# Designing a nanobody against the autoproteolytic subunit of DNA polymerase V

The residue that stands out at this site is an aspartate, a negative charge on a strand that continues into a greasy isoleucine and phenylalanine. It belongs to our target, the autoproteolytic subunit of translesion DNA polymerase V from Enterobacteriaceae. Every structure and binding change here is a computational prediction, not an observation.

Target: MATFSAFENPAQDFITSRIDLNELLAPNQNSIYYFKAAGECMIEGGISEGDLLVVDSSLNPEHGCIVIAVVEAEFIVRQLHLHPVVQLTPLNVKFKPIIIANEDTLDIFGVVTFIIKSAK

Starting nanobody: QVQLQESGGGLVQAGGSLRLSCAASGSISSIRIMGWYRQAPGKQREFVAISLDEILDYAGSVKGRFTISRDNAKNTVYLQMNSLEPEDTAVYYCNVKKSVYNYWGQGTQVTVSA

The two are predicted to dock like this:
């Protein structure tokens, strides 16, 4: 049994349609992963401890993207810089970038496309 | 640059098994992220299995039937496919992630007859 109950005043309605979160965040479910952020390395980029990161593994990372990289068998979140040198850059002035001297050692799992914060 | 060569596809009856191989070559020191995807006619390419070093993950539809493994000395990833069903019929693609690139093989056809 389906129930439809909402009548909205069009003049005051700022939300005229339902948002399909799967369509917005994960239009291709087969390439989307969710990571829970830890630490402070990206706080100046708006990523705080406990935030949910939506990661698209199908994208080719570009300079300036926020990426999930694999370093010393751990996932870390950083901004990718490809020039003038390849580095994984924290968005926090208290922390130093990781310089990638040999690009063959750079392992990027995917690109962060959304940051989802709990309002509580 | 990474070149991928898949093999092991073919025709098999339902309930049967196949083992796919994908050898990576080119200017590479080590490969940590390797996986398998598949595309059936009229459908989007879908995830099958991935290996990140010793961490393995599978699509729900193949879990318990398919096993990904790898030989790091040969830069080769394998997909052992058991208890095959007609719904597993697809072109299977090897995937490698390195640096800022996704590398894909040309695919190998797997056909499962009833």
């Amino acid at each position: 049994m389906a129930t439809f109950s909402a009548f909205e005043n069009p003049a005051q309605d700022f939300i005229t349609s339902r948002i399909d979160l799967n369509e917005l965040l994960a239009p291709n479910q087969n390439s989307i992963y969710y990571f829970k952020a830890a630490g402070e390395c990206m706080i100046e980029g708006g990523i705080s401890e406990g935030d949910l990161l939506v990661v698209d593994s199908s994208l080719n990372p570009e300079h300036g993207c926020i990426v999930i990289a694999v370093v010393e068998a751990e996932f870390i979140v950083r901004q990718l810089h490809l020039h003038p040198v390849v580095q994984l850059t924290p968005l926090n002035v208290k922390f130093k970038p990781i310089i990638i001297a040999n690009e063959d050692t750079l392992d990027i799992f995917g690109v962060v496309t959304f940051i989802i914060k709990s309002a509580k | 640059q990474v070149q991928l060569q898949e093999s092991g596809g073919g025709l098999v009856q339902a309930g049967g098994s196949l083992r796919l191989s994908c050898a990576a070559s080119g200017s590479i020191s080590s490969i940590r992220i390797m996986g398998w995807y598949r595309q059936a006619p009229g459908k989007q390419r879908e995830f099958v299995a991935i290996s990140l070093d010793e961490i393995l993950d599978y699509a729900g539809s193949v879990k318990g039937r398919f096993t990904i493994s790898r030989d790091n000395a040969k830069n080769t990833v394998y997909l052992q496919m058991n208890s095959l069903e007609p719904e597993d019929t697809a072109v299977y693609y090897c995937n490698v992630k390195k640096s800022v690139y996704n590398y894909w093989g040309q695919g190998t056809q797997v056909t499962v007859s009833a």

Numbering runs sequentially along each chain, not by an antibody scheme. At the start, the binder's Arg32 and Lys98 form salt bridges with that aspartate, the target's Asp107. Each mutant carries swaps in the binder and is compared with the template, meaning the best design so far.

## CDR3 and the neighbouring loops

Asn102 to Met, in CDR3, ranks higher and becomes the template. The asparagine hydrogen-bonds to the target's Asn60, whereas methionine rests against target Ser58, and the binder's Lys97 gains a hydrogen bond to the backbone of target Phe109. Perhaps a flexible nonpolar chain lets the loop settle better.

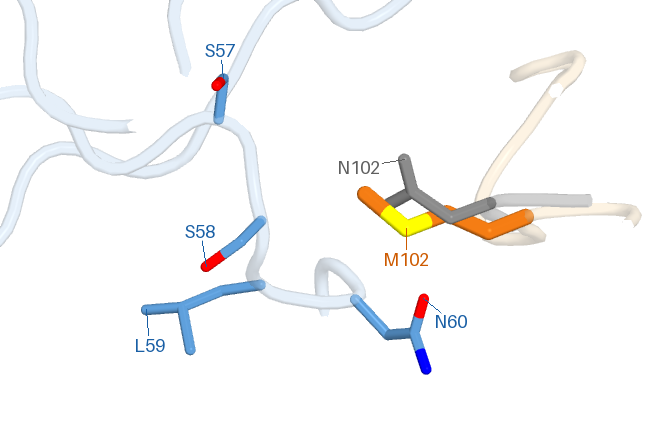
Asn102 to Met, with the old side chain gray, the new one orange and target residues Ser57 to Asn60 blue. Each close-up shows one of several predicted models, with close polar atoms joined by dashes; the description keeps to bonds found in a majority of the models.

Leu52 to Tyr in CDR2, with Tyr101 to Asn in CDR3, ranks far lower. Leu52 sits against the target's hydrophobic Val70, Phe75 and Phe109, while Tyr101 only grazes target Asn60 and Glu103. The mutant cannot be placed reliably. A bulkier, more polar tyrosine may fit that patch poorly, though either swap could be responsible.

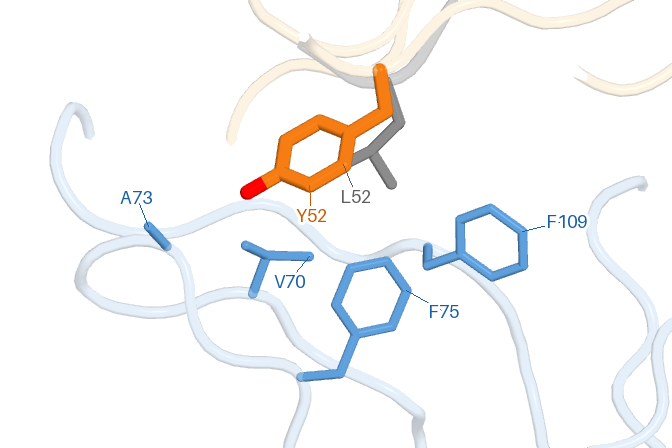
Leu52 to Tyr, beside target Val70, Phe75 and Phe109.

Combining Ile33 to Leu in CDR1 with Met102 to Thr in CDR3 also ranks far lower. In the template, Ile33 brushes target Asp107 to Phe109 and Met102 lies on target Ser58. No dependable complex emerges. Threonine may lack methionine's reach, but the altered branching at 33 could matter too.

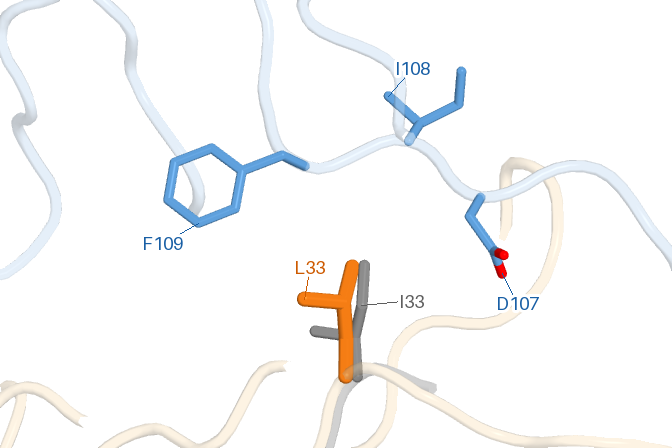
Ile33 to Leu, beside target Asp107, Ile108 and Phe109.

Lys98 to Arg, in CDR3, ranks far lower. The lysine pairs with target Asp107 and hydrogen-bonds to the backbone of target Asp104. Arginine keeps the charge, yet the binding mode becomes uncertain, so its broader tip may not fit this template's geometry.

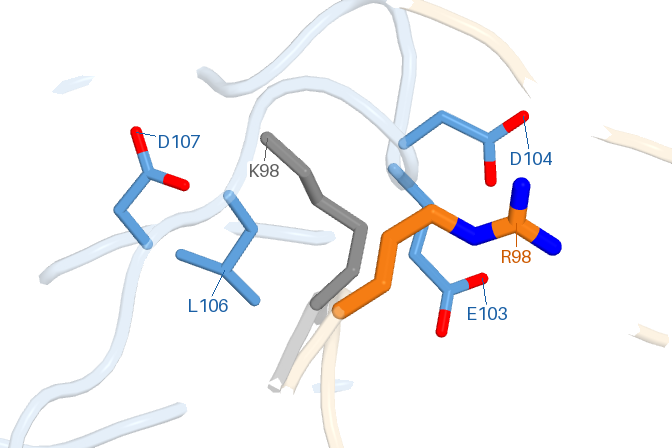
Lys98 to Arg, near target Asp104 and Asp107.

## Along the target's Asp107 strand

With Ile55 to Glu in CDR2 and Ser99 to Leu in CDR3, the mutant ranks higher, and both swaps carry forward. Ile55 touches target Phe75, while the glutamate finds no lasting partner. Ser99 hydrogen-bonds to target Glu103 and the Leu106 backbone. Leucine instead leans on target Ile100, with its backbone bonding to target Asp107 and the Ile108 backbone, much as neighbouring strands pair.

The whole nanobody shifts. Its Tyr37, Phe47 and Val100 reach target Ser58, Ser31 and Leu80 respectively, while Arg32 leaves target Asp107 and Lys98 loses its bond to target Asp104. The new seating plausibly explains the gain, but neither swap is tested alone.

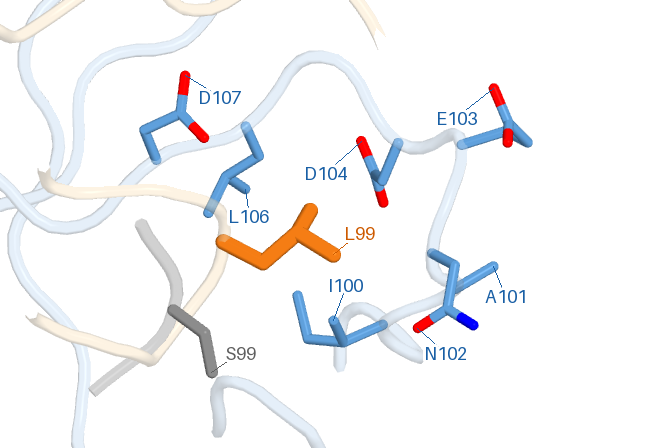
Ser99 to Leu, along target Ile100 to Asp107.

Asp57 to Ala in CDR2, together with Leu99 to Glu in CDR3, ranks far lower, with no trustworthy placement. Alanine cannot make the aspartate's hydrogen bond to target Tyr33. Glutamate replaces the leucine lying on target Ile100 and brings negative charge to an already acidic stretch. Either could be costly.

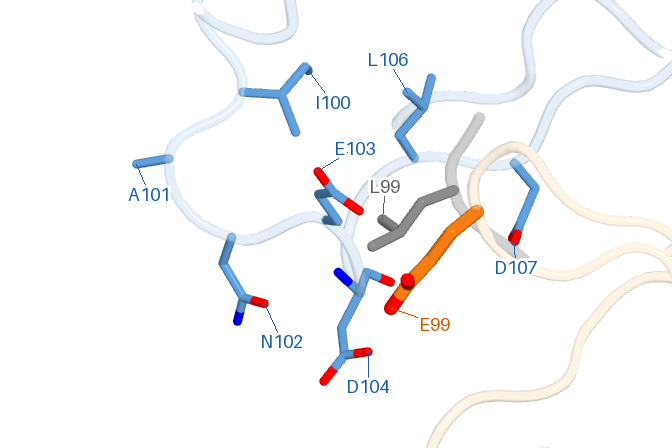
Leu99 to Glu, near target Ile100, Glu103, Asp104 and Asp107.

Ser30 to Pro in CDR1, plus Lys98 to Arg in CDR3, ranks higher and gives the new template. Neither residue at 30 holds a steady contact. Arginine keeps lysine's salt bridge to target Asp107 and adds hydrogen bonds to the backbone of target Asn102 and Asp104. The binder's Ser29 also bonds to the target's Glu103 backbone.

The same arginine ranks far lower on the earlier template, so context matters. The shifted pose may make room for it, proline may stiffen CDR1 helpfully, or both.

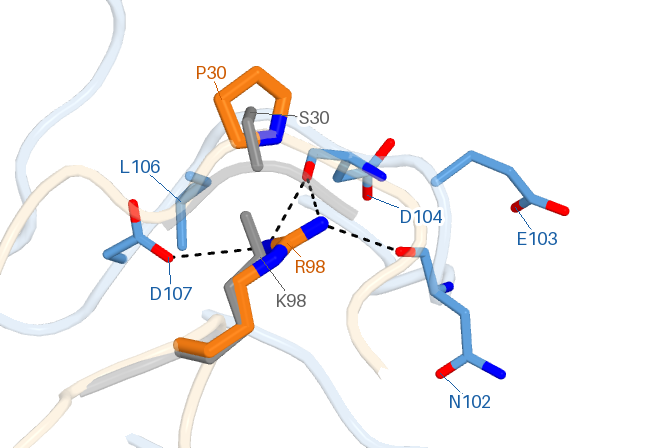
Lys98 to Arg and Ser30 to Pro, with target Asn102, Asp104 and Asp107.

## The hydrophobic pocket and the Tyr33 side

Val100 to Ile, in CDR3, ranks far lower. Valine nestles among the target's Leu80, Val86, Ile100 and Ile108. Isoleucine keeps the others but loses Leu80, suggesting that one extra carbon stops it seating properly.

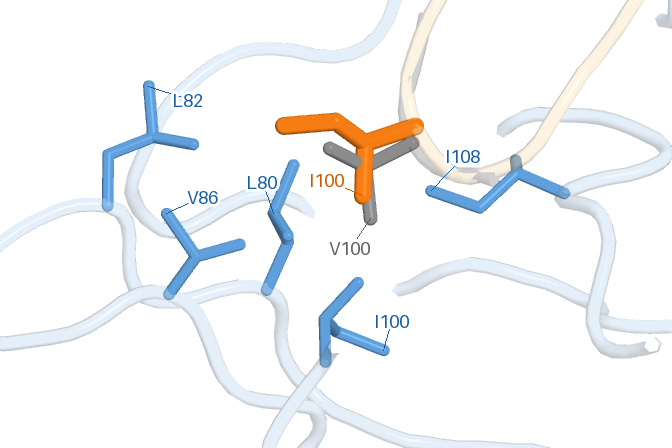
Val100 to Ile, among target Leu80, Val86, Ile100 and Ile108.

On its own, Asp57 to Leu in CDR2 ranks far lower and leaves the complex poorly defined. The aspartate both touches and hydrogen-bonds to target Tyr33. Leucine is similar in size but has no hydrogen-bonding side chain, which points to the polar interaction as the useful part.

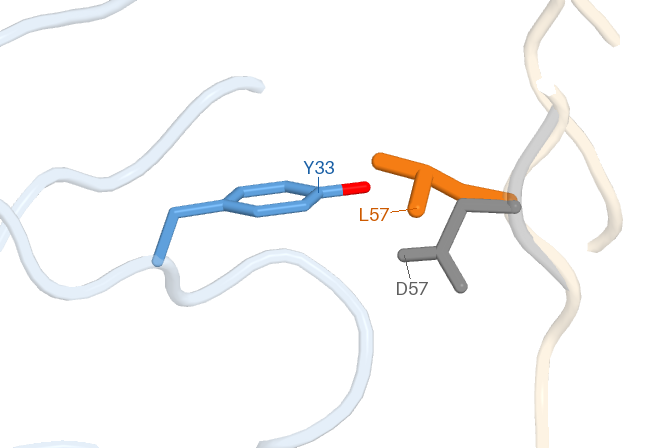
Asp57 to Leu, overlaid on the template's pose beside target Tyr33.

The pairing of Ile50 to Trp in CDR2 and Arg98 to His in CDR3 ranks lower. Where isoleucine only skims target Tyr33 and Phe109, tryptophan presses against both and hydrogen-bonds to the tyrosine. Histidine, shorter and mostly uncharged, gives up arginine's backbone bonds and hardly reaches target Asp107.

The binder's Tyr37 gains a bond to the target's Ser57 backbone, but its Ser29, Ile33 and Leu52 lose target Glu103, Phe109 and Phe75 respectively. The losses seem to outweigh the gains, though the swaps cannot be judged separately.

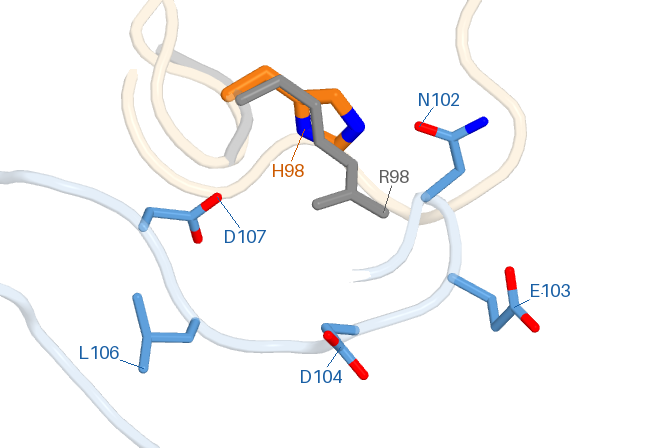
Arg98 to His, near target Asn102, Asp104 and Asp107.

Arg32 to Gln in CDR1, alongside Lys97 to Arg in CDR3, ranks far lower. Arg32 now lies against target Glu72 and bonds to its backbone, while Lys97 bonds to the backbone of target Ser57 and Phe109. The mutant finds no convincing position. Glutamine may be too short, or arginine too broad for lysine's spot.

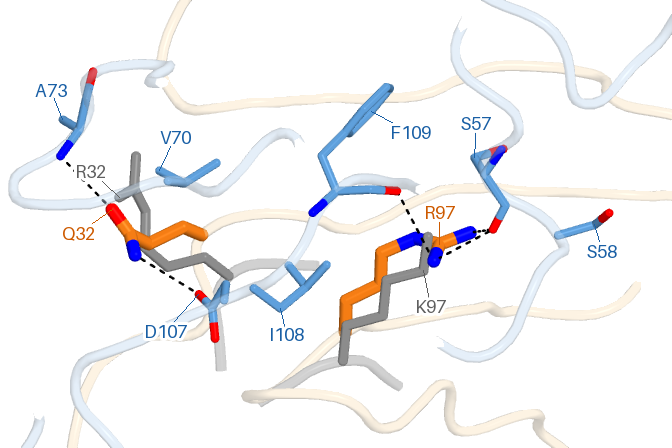
Arg32 to Gln and Lys97 to Arg, with target Ser57, Val70, Asp107 and Phe109.

Val100 to Leu, in CDR3, ranks far lower, and its placement is unreliable. Like isoleucine, leucine is hydrophobic but larger than valine. Together they suggest that the pocket formed by target Leu80, Val86, Ile100 and Ile108 has little spare room.

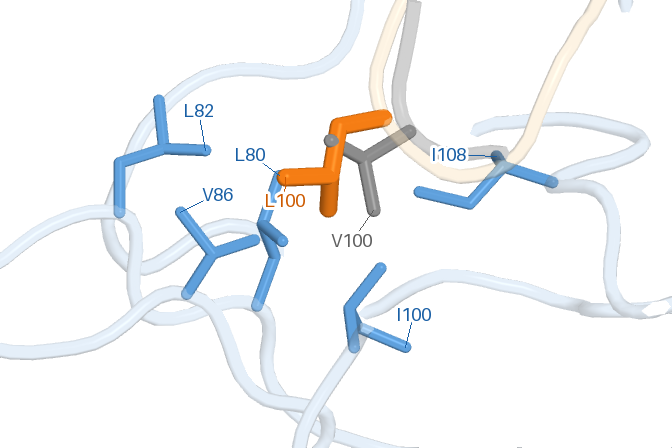
Val100 to Leu, overlaid on the template's pose among target Leu80, Val86, Ile100 and Ile108.

## Around the target's Phe109

The mutant carrying Ile33 to Trp in CDR1 and Ala59 to Asn in CDR2 ranks far lower. Ile33 rests on target Phe109 and Ala59 on target Asn30. Both replacements are larger, so crowding is plausible, but there is no reliable structure to show where.

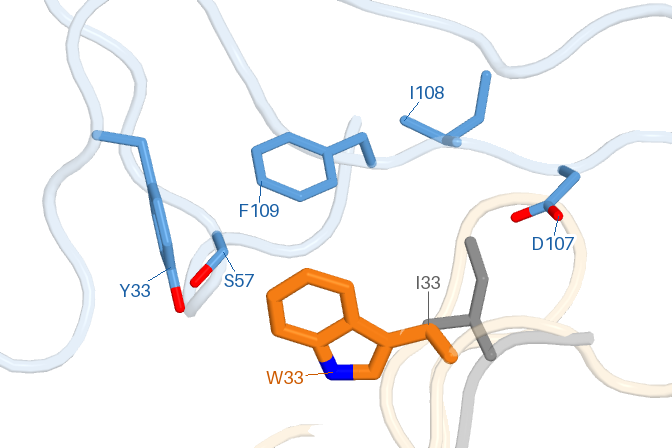
Ile33 to Trp, near target Tyr33 and Phe109.

Ile50 to Leu, in CDR2, ranks about the same and is not kept. Isoleucine's glancing contact with target Tyr33 and Phe109 gives way to firmer packing against Phe109. A closer contact need not improve predicted binding.

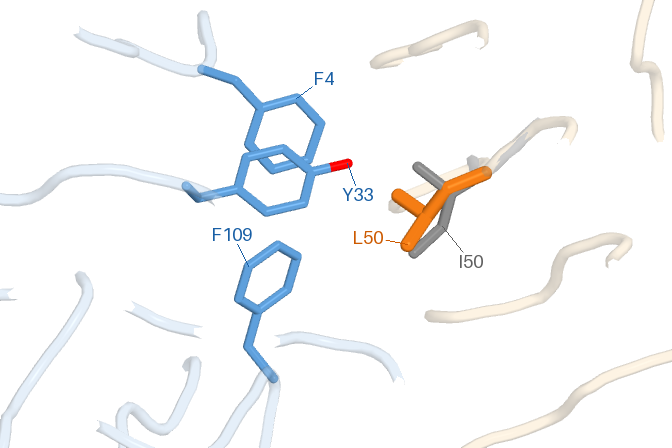
Ile50 to Leu, beside target Phe4, Tyr33 and Phe109.

## CDR1 and the acidic loops

Arg32 to Tyr in CDR1 and Arg98 to Tyr in CDR3 together rank far lower, with no clear binding mode. The arginines engage target Glu72 and the Asn102 to Asp107 stretch respectively. Tyrosine offers neither their flexibility nor their positive charge, which probably suit this acidic surface.

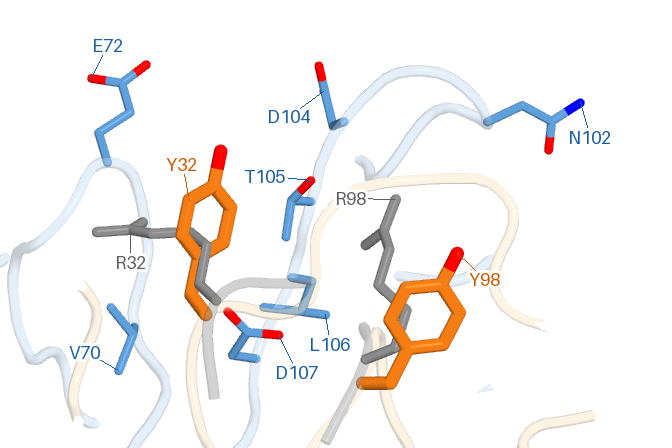
Arg98 to Tyr and Arg32 to Tyr, with target Glu72, Asp104 and Asp107.

Ile28 to Asn, in CDR1, ranks lower. Isoleucine leans on target Asn102, whereas asparagine makes no stable contact, and the neighbouring Ser29 loses its bond to the target's Glu103 backbone. The nonpolar side chain may help hold this edge of the loop in place.

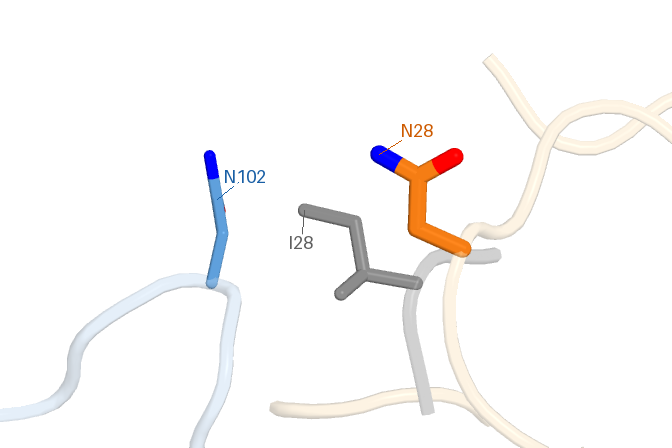
Ile28 to Asn, beside target Asn102.

Arg32 to Phe in CDR1, with Asp57 to Glu in CDR2, ranks far lower and cannot be positioned with confidence. Phenylalanine cannot replace arginine's hydrogen bond to the target's Glu72 backbone. Glutamate keeps aspartate's charge but may overshoot target Tyr33. Their separate effects are unknown.

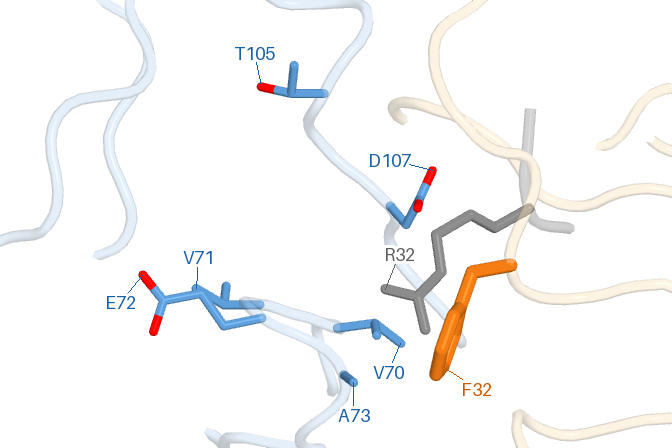
Arg32 to Phe, near target Val70, Glu72 and Asp107.

Within CDR3, Lys97 to Arg plus Leu99 to Gly ranks far lower, again without a credible complex. Arginine may disturb lysine's bonds to the backbone of target Ser57 and Phe109. Glycine removes the side chain touching target Ile100, Asn102 and Asp104, and may loosen the backbone that pairs with target Leu106 and Ile108.

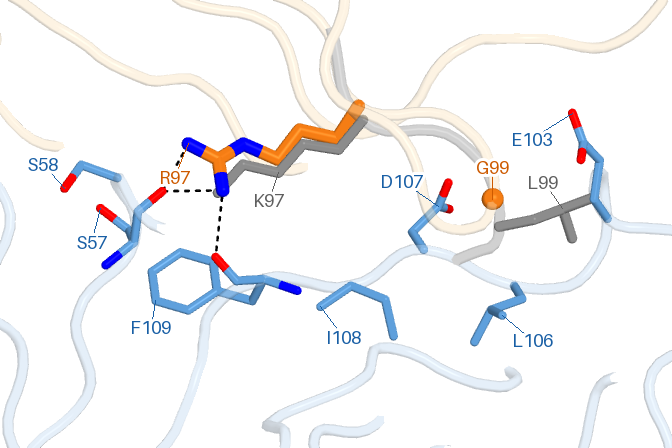
Leu99 to Gly and Lys97 to Arg, with target Ser57 and Leu106 to Phe109.

By itself, Arg32 to Asn in CDR1 ranks far lower. The shorter side chain leaves target Glu72 and hydrogen-bonds to target Asp107. The binder's Ile33 and Val100 pick up target Asp107 and Leu82, but Ser29, Leu99 and Val100 lose target Glu103, Asn102 and Ile100 respectively. Arginine's reach and charge appear to steady the wider interface.

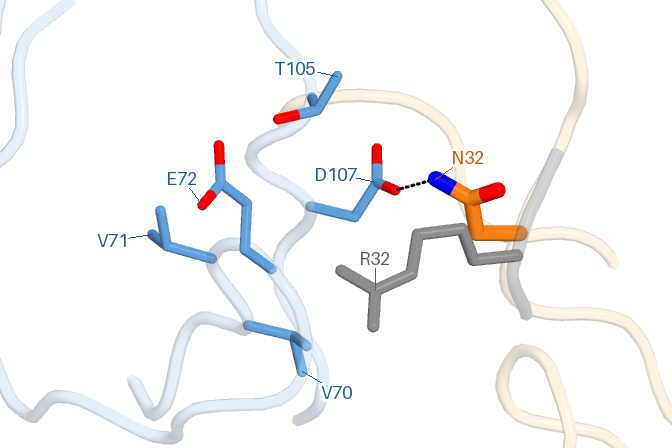
Arg32 to Asn, near target Glu72 and Asp107.

## What the site asks of a binder

The best design overall carries Ser30 to Pro, Ile55 to Glu, Lys98 to Arg, Ser99 to Leu and Asn102 to Met. It ranks far higher than the start, and its interface is confidently predicted.

Final nanobody: QVQLQESGGGLVQAGGSLRLSCAASGSISPIRIMGWYRQAPGKQREFVAISLDEELDYAGSVKGRFTISRDNAKNTVYLQMNSLEPEDTAVYYCNVKRLVYMYWGQGTQVTVSA

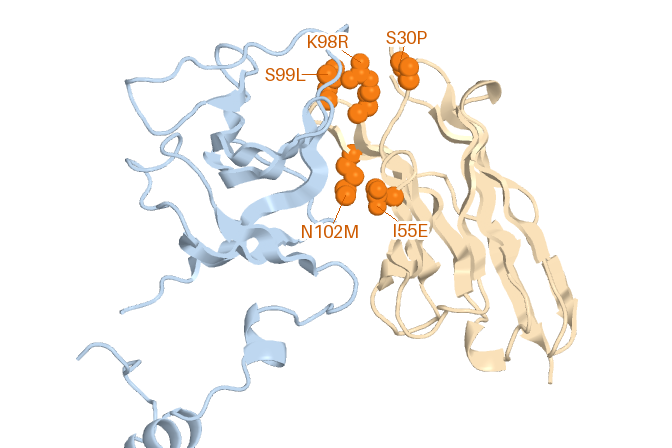
The final complex, with the target pale blue, the binder pale orange and the changed side chains as orange spheres.

The predictions favor a CDR3 that runs along the target's Leu106 to Phe109. That means lysine at binder position 97 for backbone hydrogen bonds, arginine at 98 for target Asp107 in this pose, leucine at 99 against target Ile100, and a small valine at 100 in the hydrophobic pocket. Methionine at 102 covers target Ser58 to Asn60.

Outside CDR3, they favor the binder's Arg32 reaching target Glu72, Asp57 bonding to target Tyr33, and nonpolar Ile28 against target Asn102. The binder's Ile33 and Leu52 supply hydrophobic contact with target Phe109, Val70 and Phe75, though they, like Lys97 and Leu99, are only changed in pairs. Position 50 accepts isoleucine or leucine.

The predictions argue against enlarging the binder's Val100, removing the hydrogen-bonding group at 57, putting a small polar residue at 28, or trading away the long, positive side chains that face the target's acidic loops.